# A nanobody interface with glucose-1-phosphate thymidylyltransferase

The target was a bacterial glucose-1-phosphate thymidylyltransferase: MLYGSIPAGGLGTRLQPIGFSKELAPVNGRAVIEYLIERLLLAGVDKIFINTAEDKTDLIRYLSTKSIYKDNLIYLVRERRGLLDGIVKPAEFLRSDDELFFGLPDTIWYPATAYQKVRAQKGNLVLGLFDTGTPERFDSVVTDSNNKILSIDVKVAHPKTKWTWAIGKLKVGIVPELVRLAQAQTGTPLFGSAMHAYSIASPSFGVKIEDSSCLDIGEPRDYRIAEQFVHDHAQ

The starting binder was a 116-residue nanobody: QLQLVESGGGLVQAGGSMRLSCAASGSFDSYAAGWHRQAPGKQRELVAAIDGGDIFYDDSVKGRFTISRDNTKNTVYLQMNSLKVEDTAVYYCARINIYGPFGLYWGQGTQVTVSS

A model of the two together, with the target as the first chain:
């Protein structure tokens, strides 16, 4: 079974004292998270876990009113424990041979069919790699000529490659090992670091999405850039 | 409101061919499209997708089905050849529009029945 997993519980998601969840920021008349939802549905993912927190009731209210996809959404409301937990938490309700298709709810990327390339690559951990133009803002991924992951550089100032992950898929059965590898790290466990450690012991894959683009939306001024980004792809 | 209308479904004998069409009402600028199917008691599954020159096929239909689009008619097609009884399902068109309140749109579905 194929499931979506969207980590939508990010800390500091309010932009103002009376603000809204950053995943709801409007871009070209849509909440930014909706770009990811539509891309997952297009890829053949039928059920999508929205992993969020109790203080993001605006997110749940907004999404649950959308007749086109509201019945495709499953909400997990829990205490915040970082990005890895936000992606893999649905695994405790799933079978080891199920797949989680994950993505970042504050990004917009093209082509809209990038998940299909991830889906076509066999593997227990597969990342979709984008040319963001700003690889230092993401986790950059080095691969060999067979798409095998050689390393993941977690948020480094001078990345070795322009290729960064923003989406991926994983077999649910690998989650206990990912969690173990994350907990073995000193300091705050990072998802990119856990995936790097996993890829050393078990072959993992990164699929370069040619002619791709990806925009991260982290601040209010990024929304105007995002409007132009979407318009540029409409032309 | 924008709607997608599938046509071309029906009854066909095994080994036969059929072409499905997905037309959009009104002004629609779609950059990505897919065909999905749902057999009775099964989960809906992706059959084929197209985005510009990039095309995906599920392994069960490779070499038998062809997805294409005609931008002048704002229509997406699925040509189905060498049909098998296992291809019996309701077929749904999915399209992503650049504009509108949500980018993904579904058709109502068209029944394809392959008889032995």
């Amino acid at each position: 079974m194929l499931y979506g997993s969207i980590p939508a519980g990010g800390l500091g998601t309010r932009l103002q004292p009376i603000g809204f969840s950053k995943e709801l920021a409007p871009v070209n008349g849509r909440a930014v998270i909706e770009y990811l939802i539509e891309r997952l549905l297009l890829a053949g993912v039928d059920k999508i876990f929205i992993n969020t927190a109790e203080d993001k009731t605006d997110l749940i209210r907004y999404l649950s009113t959308k007749s086109i996809y509201k019945d495709n959404l499953i909400y997990l409301v829990r205490e915040r424990r970082g990005l890895l937990d936000g992606i893999v938490k649905p695994a405790e309700f799933l079978r080891s041979d199920d797949e989680l298709f994950f993505g970042l709810p504050d990004t917009i990327w093209y082509p809209a069919t990038a998940y299909q390339k991830v889906r076509a690559q066999k593997g227990n951990l597969v990342l979709g790699l984008f040319d963001t133009g700003t690889p230092e803002r993401f986790d950059s991924v080095v691969t060999d000529s067979n798409n095998k992951i050689l390393s993941i550089d977690v948020k480094v100032a001078h990345p070795k490659t322009k290729w960064t992950w923003a989406i991926g898929k994983l077999k649910v059965g690998i989650v206990p090992e990912l969690v173990r590898l994350a907990q073995a790290q000193t300091g705050t466990p990072l998802f990119g670091s856990a995936m790097h450690a996993y890829s050393i012991a078990s072959p993992s894959f990164g699929v370069k999405i040619e002619d791709s683009s990806c925009l991260d939306i982290g601040e209010p001024r990024d929304y105007r850039i995002a409007e132009q980004f979407v318009h540029d792809h409409a032309q | 409101q924008l709607q997608l209308v599938e046509s071309g479904g029906g009854l066909v004998q095994a080994g036969g061919s059929m072409r499905l069409s997905c037309a959009a009402s009104g002004s629609f600028d779609s950059y990505a499209a897919g065909w999905h199917r749902q057999a009775p008691g099964k989960q809906r599954e992706l059959v084929a997708a197209i985005d510009g020159g990039d095309i995906f096929y599920d392994d069960s239909v490779k070499g038998r089905f062809t997805i294409s689009r005609d931008n002048t008619k704002n229509t997406v097609y699925l040509q189905m050849n060498s049909l098998k009884v296992e291809d019996t399902a309701v077929y749904y068109c999915a399209r992503i529009n650049i504009y509108g309140p949500f980018g993904l749109y579904w058709g109502q579905g068209t029944q394809v029945t392959v008889s032995s």

The site included a target helix bearing E38, L41 and L42, a loop around R30, and the stretch from Y110 to K117. The nanobody's third complementarity-determining region (CDR3) lay against the helix and loop. CDR1 met target Y110 and A112, CDR2 reached target T113, Q116 and K117, and the framework added contacts around target L42 and A43.

All structures and binding effects described here came from computational prediction, and none was measured. Numbering runs sequentially along each chain, without an antibody scheme. Each candidate carried binder substitutions and was compared with the reference, the best design up to that point.

## The CDR3 backbone and positions in CDR1 and CDR2

Should the binder carry Y31M and G103K, the prediction ran, its affinity would fall sharply. In the starting reference, binder Y31 rested against target Y110 and A112, while the backbone of binder G103 hydrogen-bonded to target E38. The candidate could not be placed reliably on the target, and the damage could not be assigned to either substitution.

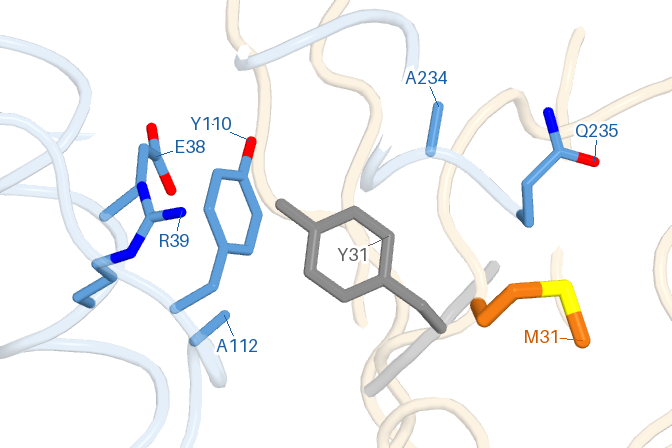
Y31M is shown with target Y110, A112 and A234, with the old side chain gray, the new one orange and target residues blue. Throughout, dashed lines are the polar contacts of just the one model drawn; the text follows the consensus of the predictions, so the two can differ.

The next candidate combined G34E and G100D, which greatly worsened predicted binding. Binder G34 had only grazed target L42, whereas the backbone of binder G100 had bonded to target R30. No dependable binding arrangement emerged. Either new carboxylate may have lacked room where glycine had fitted, and the pair was dropped.

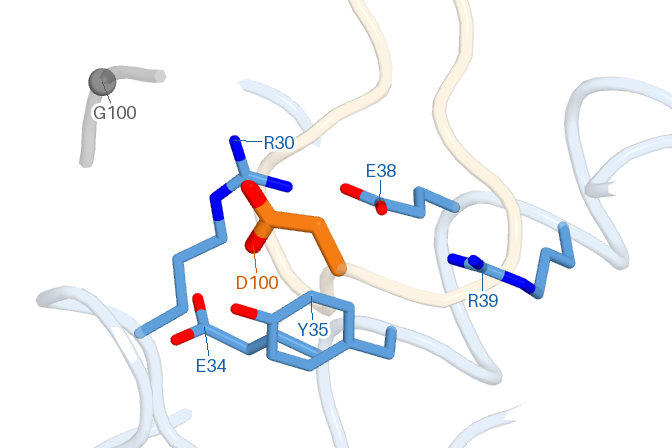
G100D is overlaid on the earlier design's pose, near target R30, E34 and E38.

The G103W and L104N variant, set against the reference, was a far weaker binder in the model. Binder L104 had lain against target E38 and L41, beside the backbone bond from G103. The new pose was uncertain, but tryptophan could have crowded the helix, and polar asparagine could have been a poor replacement for leucine's hydrophobic surface.

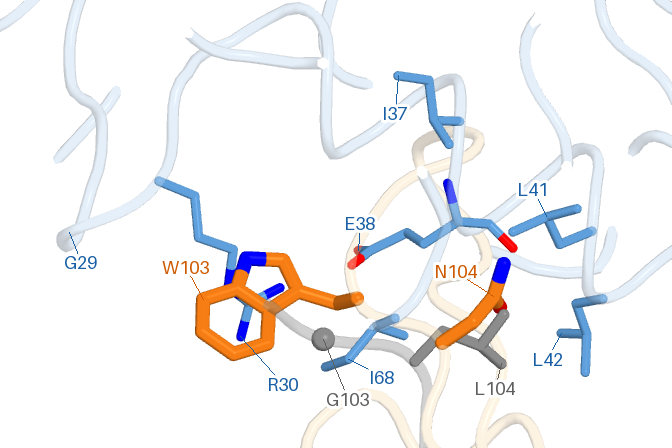
G103W and L104N are overlaid on the earlier design's pose, near target E38, L41 and I68.

Together, F56Y and G103R rendered the binder much less potent in predicted binding. Binder F56 had leaned on target Q116, and the candidate had no trustworthy pose to compare with this. Every replacement of G103 so far had accompanied a large loss, suggesting little room there, although none was tested alone. The starting design remained the reference.

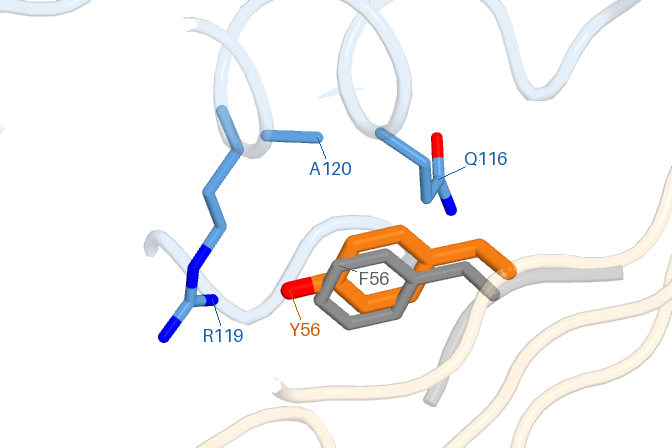
F56Y is shown with target Q116, R119 and A120.

## CDR1 and the target's C-terminal end

Next to the reference, the S30R variant was predicted to bind better. Binder S30 had made no consistent contact, whereas arginine hydrogen-bonded to the backbone of target H233 and lay against A234. Its length and hydrogen-bond donors probably let it bridge a gap that serine could not.

Elsewhere, binder I98 gained contact with target Y110 and H233, and binder Y99 with target H231. Binder Y31 lost its packing, and the backbone of binder N97 released target R30. S30R was carried forward.

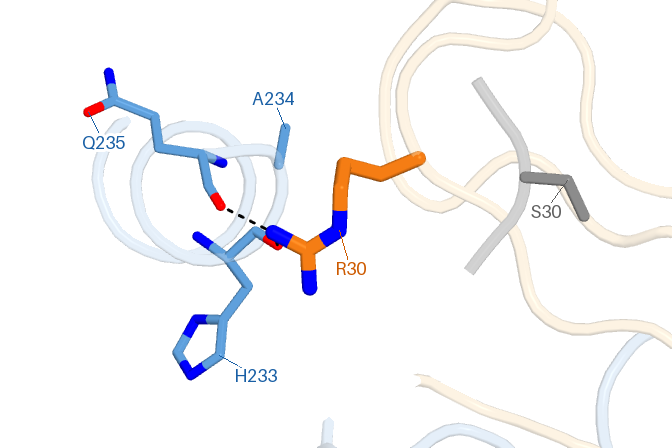
S30R is shown with target H233, A234 and Q235.

## Contacts around target L41, Q116 and R30

Should the binder carry L104T, its affinity was expected to drop steeply. In the new reference, binder L104 touched target E38, L41 and I68, and with threonine no reliable pose was found. This lone substitution suggested that a short, partly polar side chain could not cover that patch. Leucine stayed.

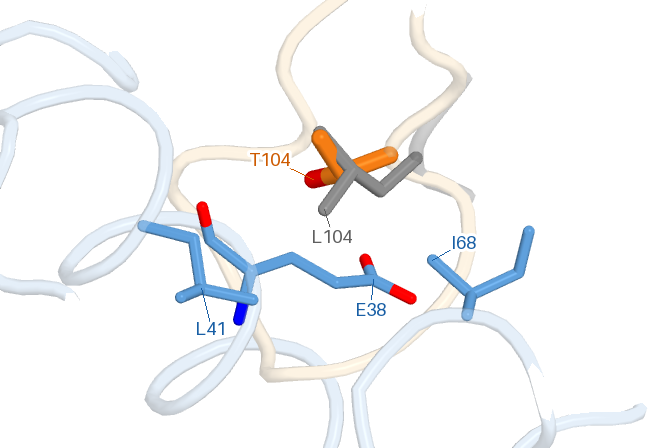
L104T is overlaid on the earlier design's pose, beside target E38, L41 and I68.

Then came F56M, which made modelled binding much worse. Methionine still touched target Q116, as phenylalanine had, but the distant backbone bond from binder G100 to target R30 disappeared. The local contacts did not explain so large a loss, and the substitution was discarded.

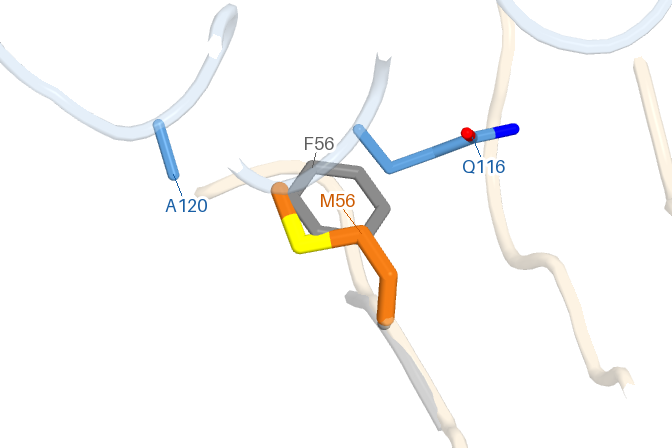
F56M is shown with target Q116 and A120.

The F56E variant, set against the same reference, was also computed to be a far weaker binder. Where phenylalanine had covered target Q116, glutamate gave no credible arrangement to inspect. Partly burying a charge may have been costly, even with target K117 nearby.

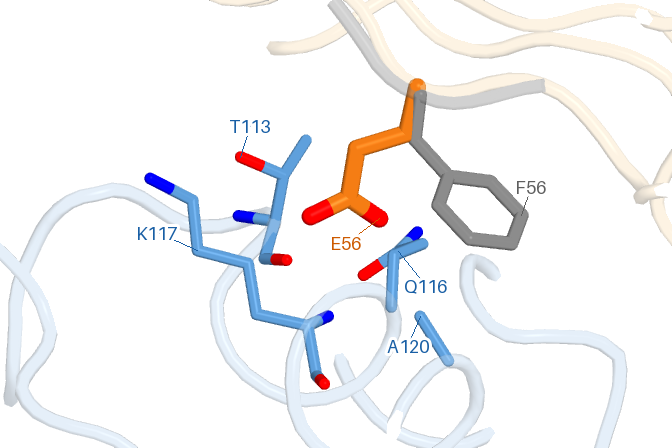
F56E is overlaid on the earlier design's pose, near target T113, Q116 and K117.

G100S alone rendered the binder far less potent in the prediction. The backbone of binder G100 had hydrogen-bonded to target N28 and R30, and the serine candidate could not be positioned with confidence. Glycine permits close approaches and backbone angles that other residues disfavor, so even a small side chain may have disturbed the loop. The reference was unchanged.

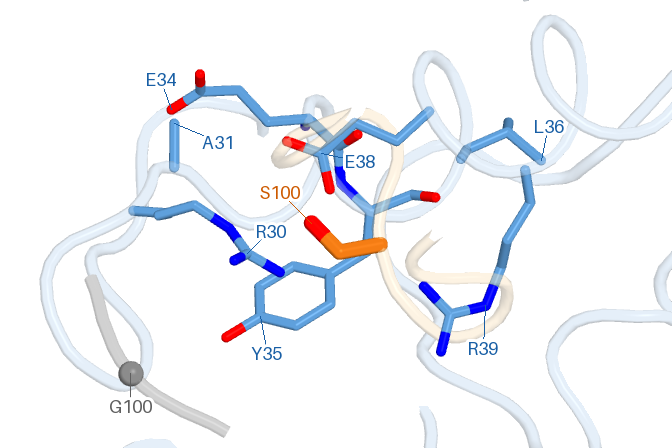
G100S is overlaid on the earlier design's pose, near target R30, E34, Y35 and E38.

## The base and middle of CDR3, with CDR1 and CDR2

Next to the reference, the A94I variant bound better in the model. Binder A94 had scarcely reached target L42, while isoleucine met both L41 and L42. A larger hydrophobic side chain plausibly filled spare space against these leucines.

Binder D54 also gained a hydrogen bond to target T113, and binder N97 recovered its backbone bond to target R30. Binder L104 shifted from target E38 and L41 toward Y69. A94I joined the reference.

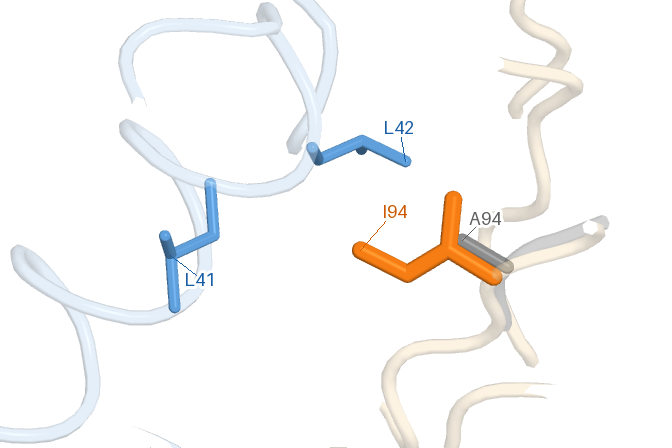
A94I is shown with target L41 and L42.

Should the binder carry Y31G, I98E and F102P together, its affinity was predicted to rise. Binder position 31 had no stable contact before or after. Binder I98 had touched target Y110, H233 and A234. Glutamate stayed against Y110 and A234 while adding a salt bridge to target R30, a hydrogen bond to Y110 and a backbone bond to target N28. Binder F102 had by now only brushed target R30, whereas proline nestled against G29 and R30.

Glutamate's charge seemed well matched to the target arginine, and proline may have steadied the loop, but their contributions were not isolated. Binder L104 regained target E38 and L41, while binder R30 lost target H233 and A234, and binder I94 lost target L41. All three substitutions were kept.

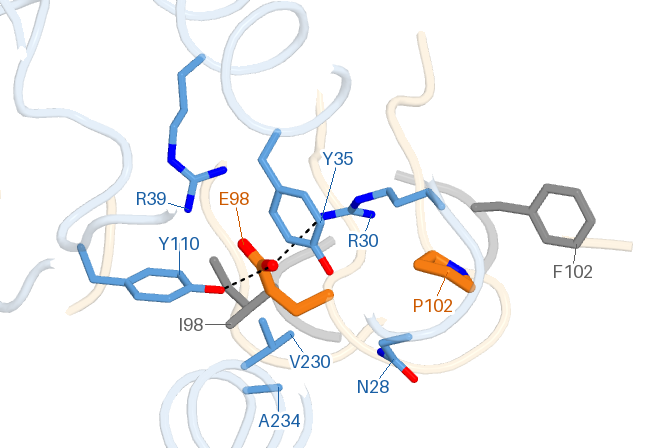
I98E and F102P are shown with target N28, R30, Y110 and A234.

The following candidate paired D54F with N97S, which left predicted binding about the same. Binder D54 had touched target P111, hydrogen-bonded to T113 and formed a salt bridge with K117. Phenylalanine instead lay across target T113, Q116 and K117. Serine at binder position 97 lost the backbone bond to target R30.

New interactions, including a salt bridge from binder D58 to target R119, may have offset the losses. Neither substitution was retained.

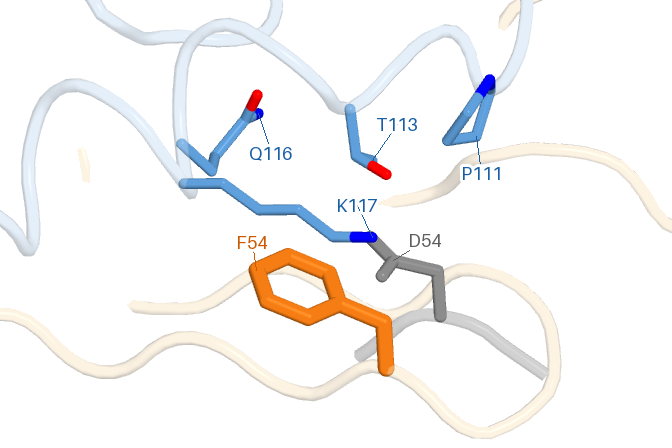
D54F is shown with target P111, T113, Q116 and K117.

## CDR3 beside target E38, L41 and I68

The G100Y, G103N and L104N variant, set against the reference, was a much weaker predicted binder. Binder position 100 had no persistent contact in either design, and position 103 traded slight contact with target R30 and E38 for slight contact with I68. Binder L104 had covered target E38, L41 and I68, but asparagine merely skimmed I68.

The salt bridge from binder E98 to target R30 also vanished. Lost hydrophobic packing and a reshaped loop were both plausible causes, and the candidate was set aside.

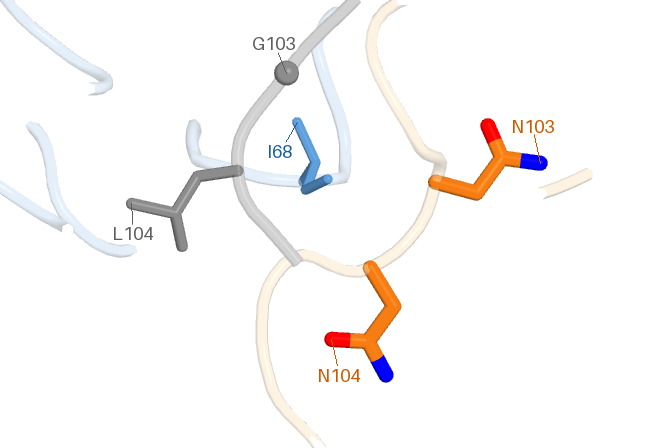
G103N and L104N are shown near target I68, with the old binder laid onto the new pose.

G103Y with L104Y rendered the binder less potent in the model. Both tyrosines only grazed target I68, so the packing that leucine had supplied was gone. Binder E98 again lost its salt bridge, along with its contact with target A234. The added bulk may have displaced CDR3, and gains elsewhere, such as a bond from binder D51 to target H233, apparently did not compensate. The reference stood.

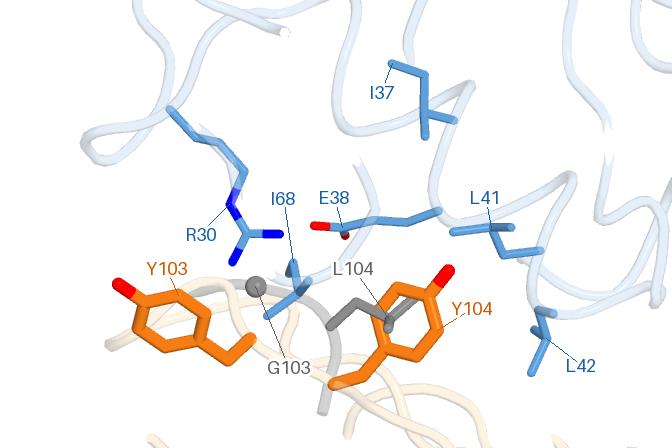
G103Y and L104Y are shown with target R30, E38, L41 and I68.

Next to the reference, the I50E and L104F variant was predicted to bind about equally well. Binder position 50 remained only marginally in touch with target T113. Phenylalanine preserved leucine's contacts with target E38, L41 and I68, and binder R30 gained contacts with target A234 and Q235. With G103 intact, the patch appeared to accept another sizeable hydrophobic residue. The pair was not carried forward.

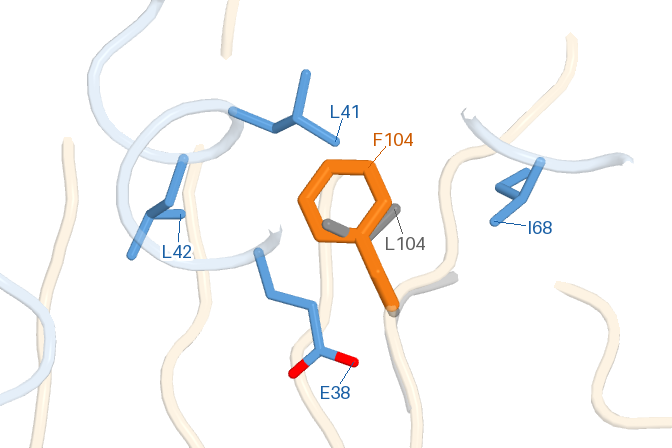
L104F is shown with target E38, L41, L42 and I68.

## Around target Q116 and the N28 loop

Should the binder carry F56Q and Y99L, its affinity was expected to rise. Glutamine kept phenylalanine's contact with target Q116 and added K117. Leucine kept tyrosine's contacts with target N28 and H231 and added A234. Binder R30 gained a backbone-to-backbone bond with target A234 and contact with Q235, and binder L46 met target Q116, although binder E98 lost its backbone bond to target N28.

Neutral, polar glutamine may have suited its polar neighbors, or leucine may have fitted the target's C-terminal end more closely. Neither could be credited alone, and both entered the reference.

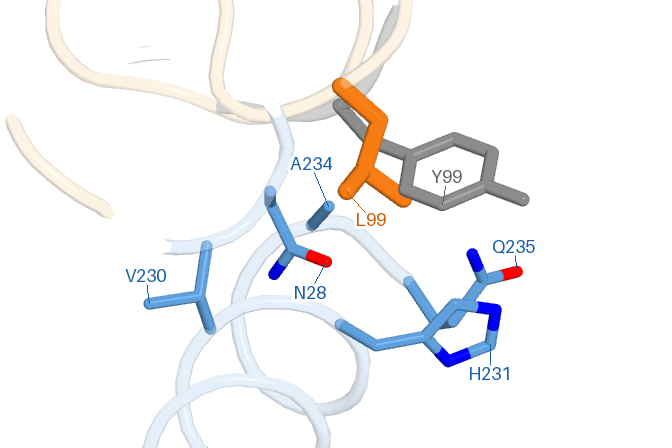
Y99L is shown with target N28, H231 and A234.

Another candidate carried N97Q, which left computed binding essentially unchanged. Both residues bonded to target R30 through the backbone, which probably explained why a longer side chain mattered little. Binder R30 added packing against target A234, but the reference kept N97.

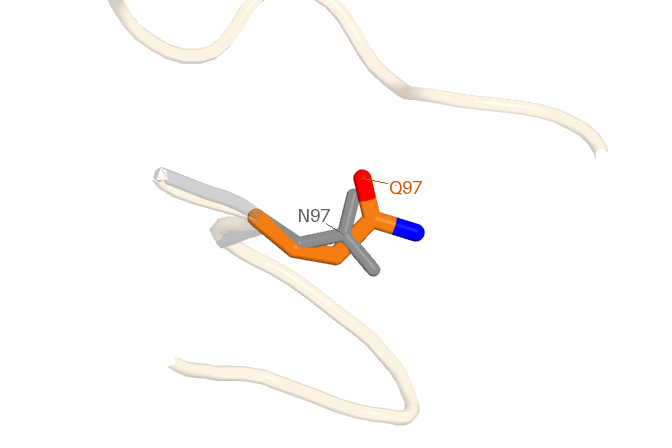
N97Q is shown with no target residue close enough to be drawn.

## What the target asks of a binder

The best design overall carried S30R, Y31G, F56Q, A94I, I98E, Y99L and F102P. It was predicted to bind far better than the start, with a confidently modelled interface.

Its sequence was: QLQLVESGGGLVQAGGSMRLSCAASGSFDRGAAGWHRQAPGKQRELVAAIDGGDIQYDDSVKGRFTISRDNTKNTVYLQMNSLKVEDTAVYYCIRINELGPPGLYWGQGTQVTVSS

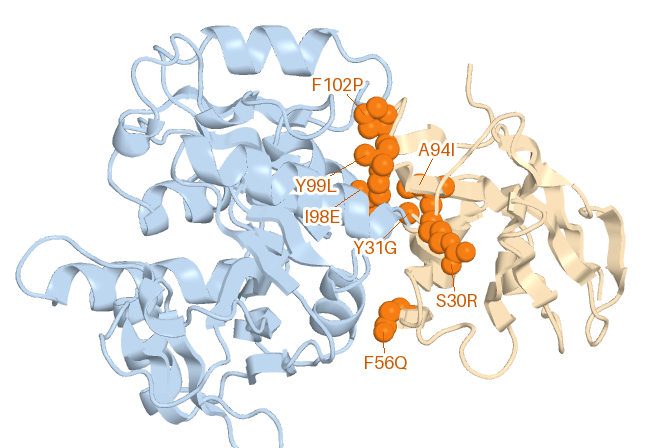
The final complex is shown with the target pale blue, the binder pale orange and the side chains that differ from the start as orange spheres.

Against the target helix bearing E38, L41 and L42, the predictions favored hydrophobic cover from binder I94, I96 and L104, with phenylalanine tolerated at 104. At target R30 and Y110, they favored a combination containing acidic E98 and compact P102 on the binder. At the target's C-terminal end, they favored a long hydrogen-bond donor, binder R30. Binder L99 was favored there too, but only tested together with Q56, which faced target Q116 and K117.

Binder D51 and D54 supplied polar contacts along target A112 to K117, although positions 54 and 97 tolerated change. The predictions argued against methionine or glutamate at binder position 56, and against short polar residues at 104. They also favored keeping glycine at binder positions 100 and 103, with direct evidence for G100 and evidence only from combined substitutions for G103.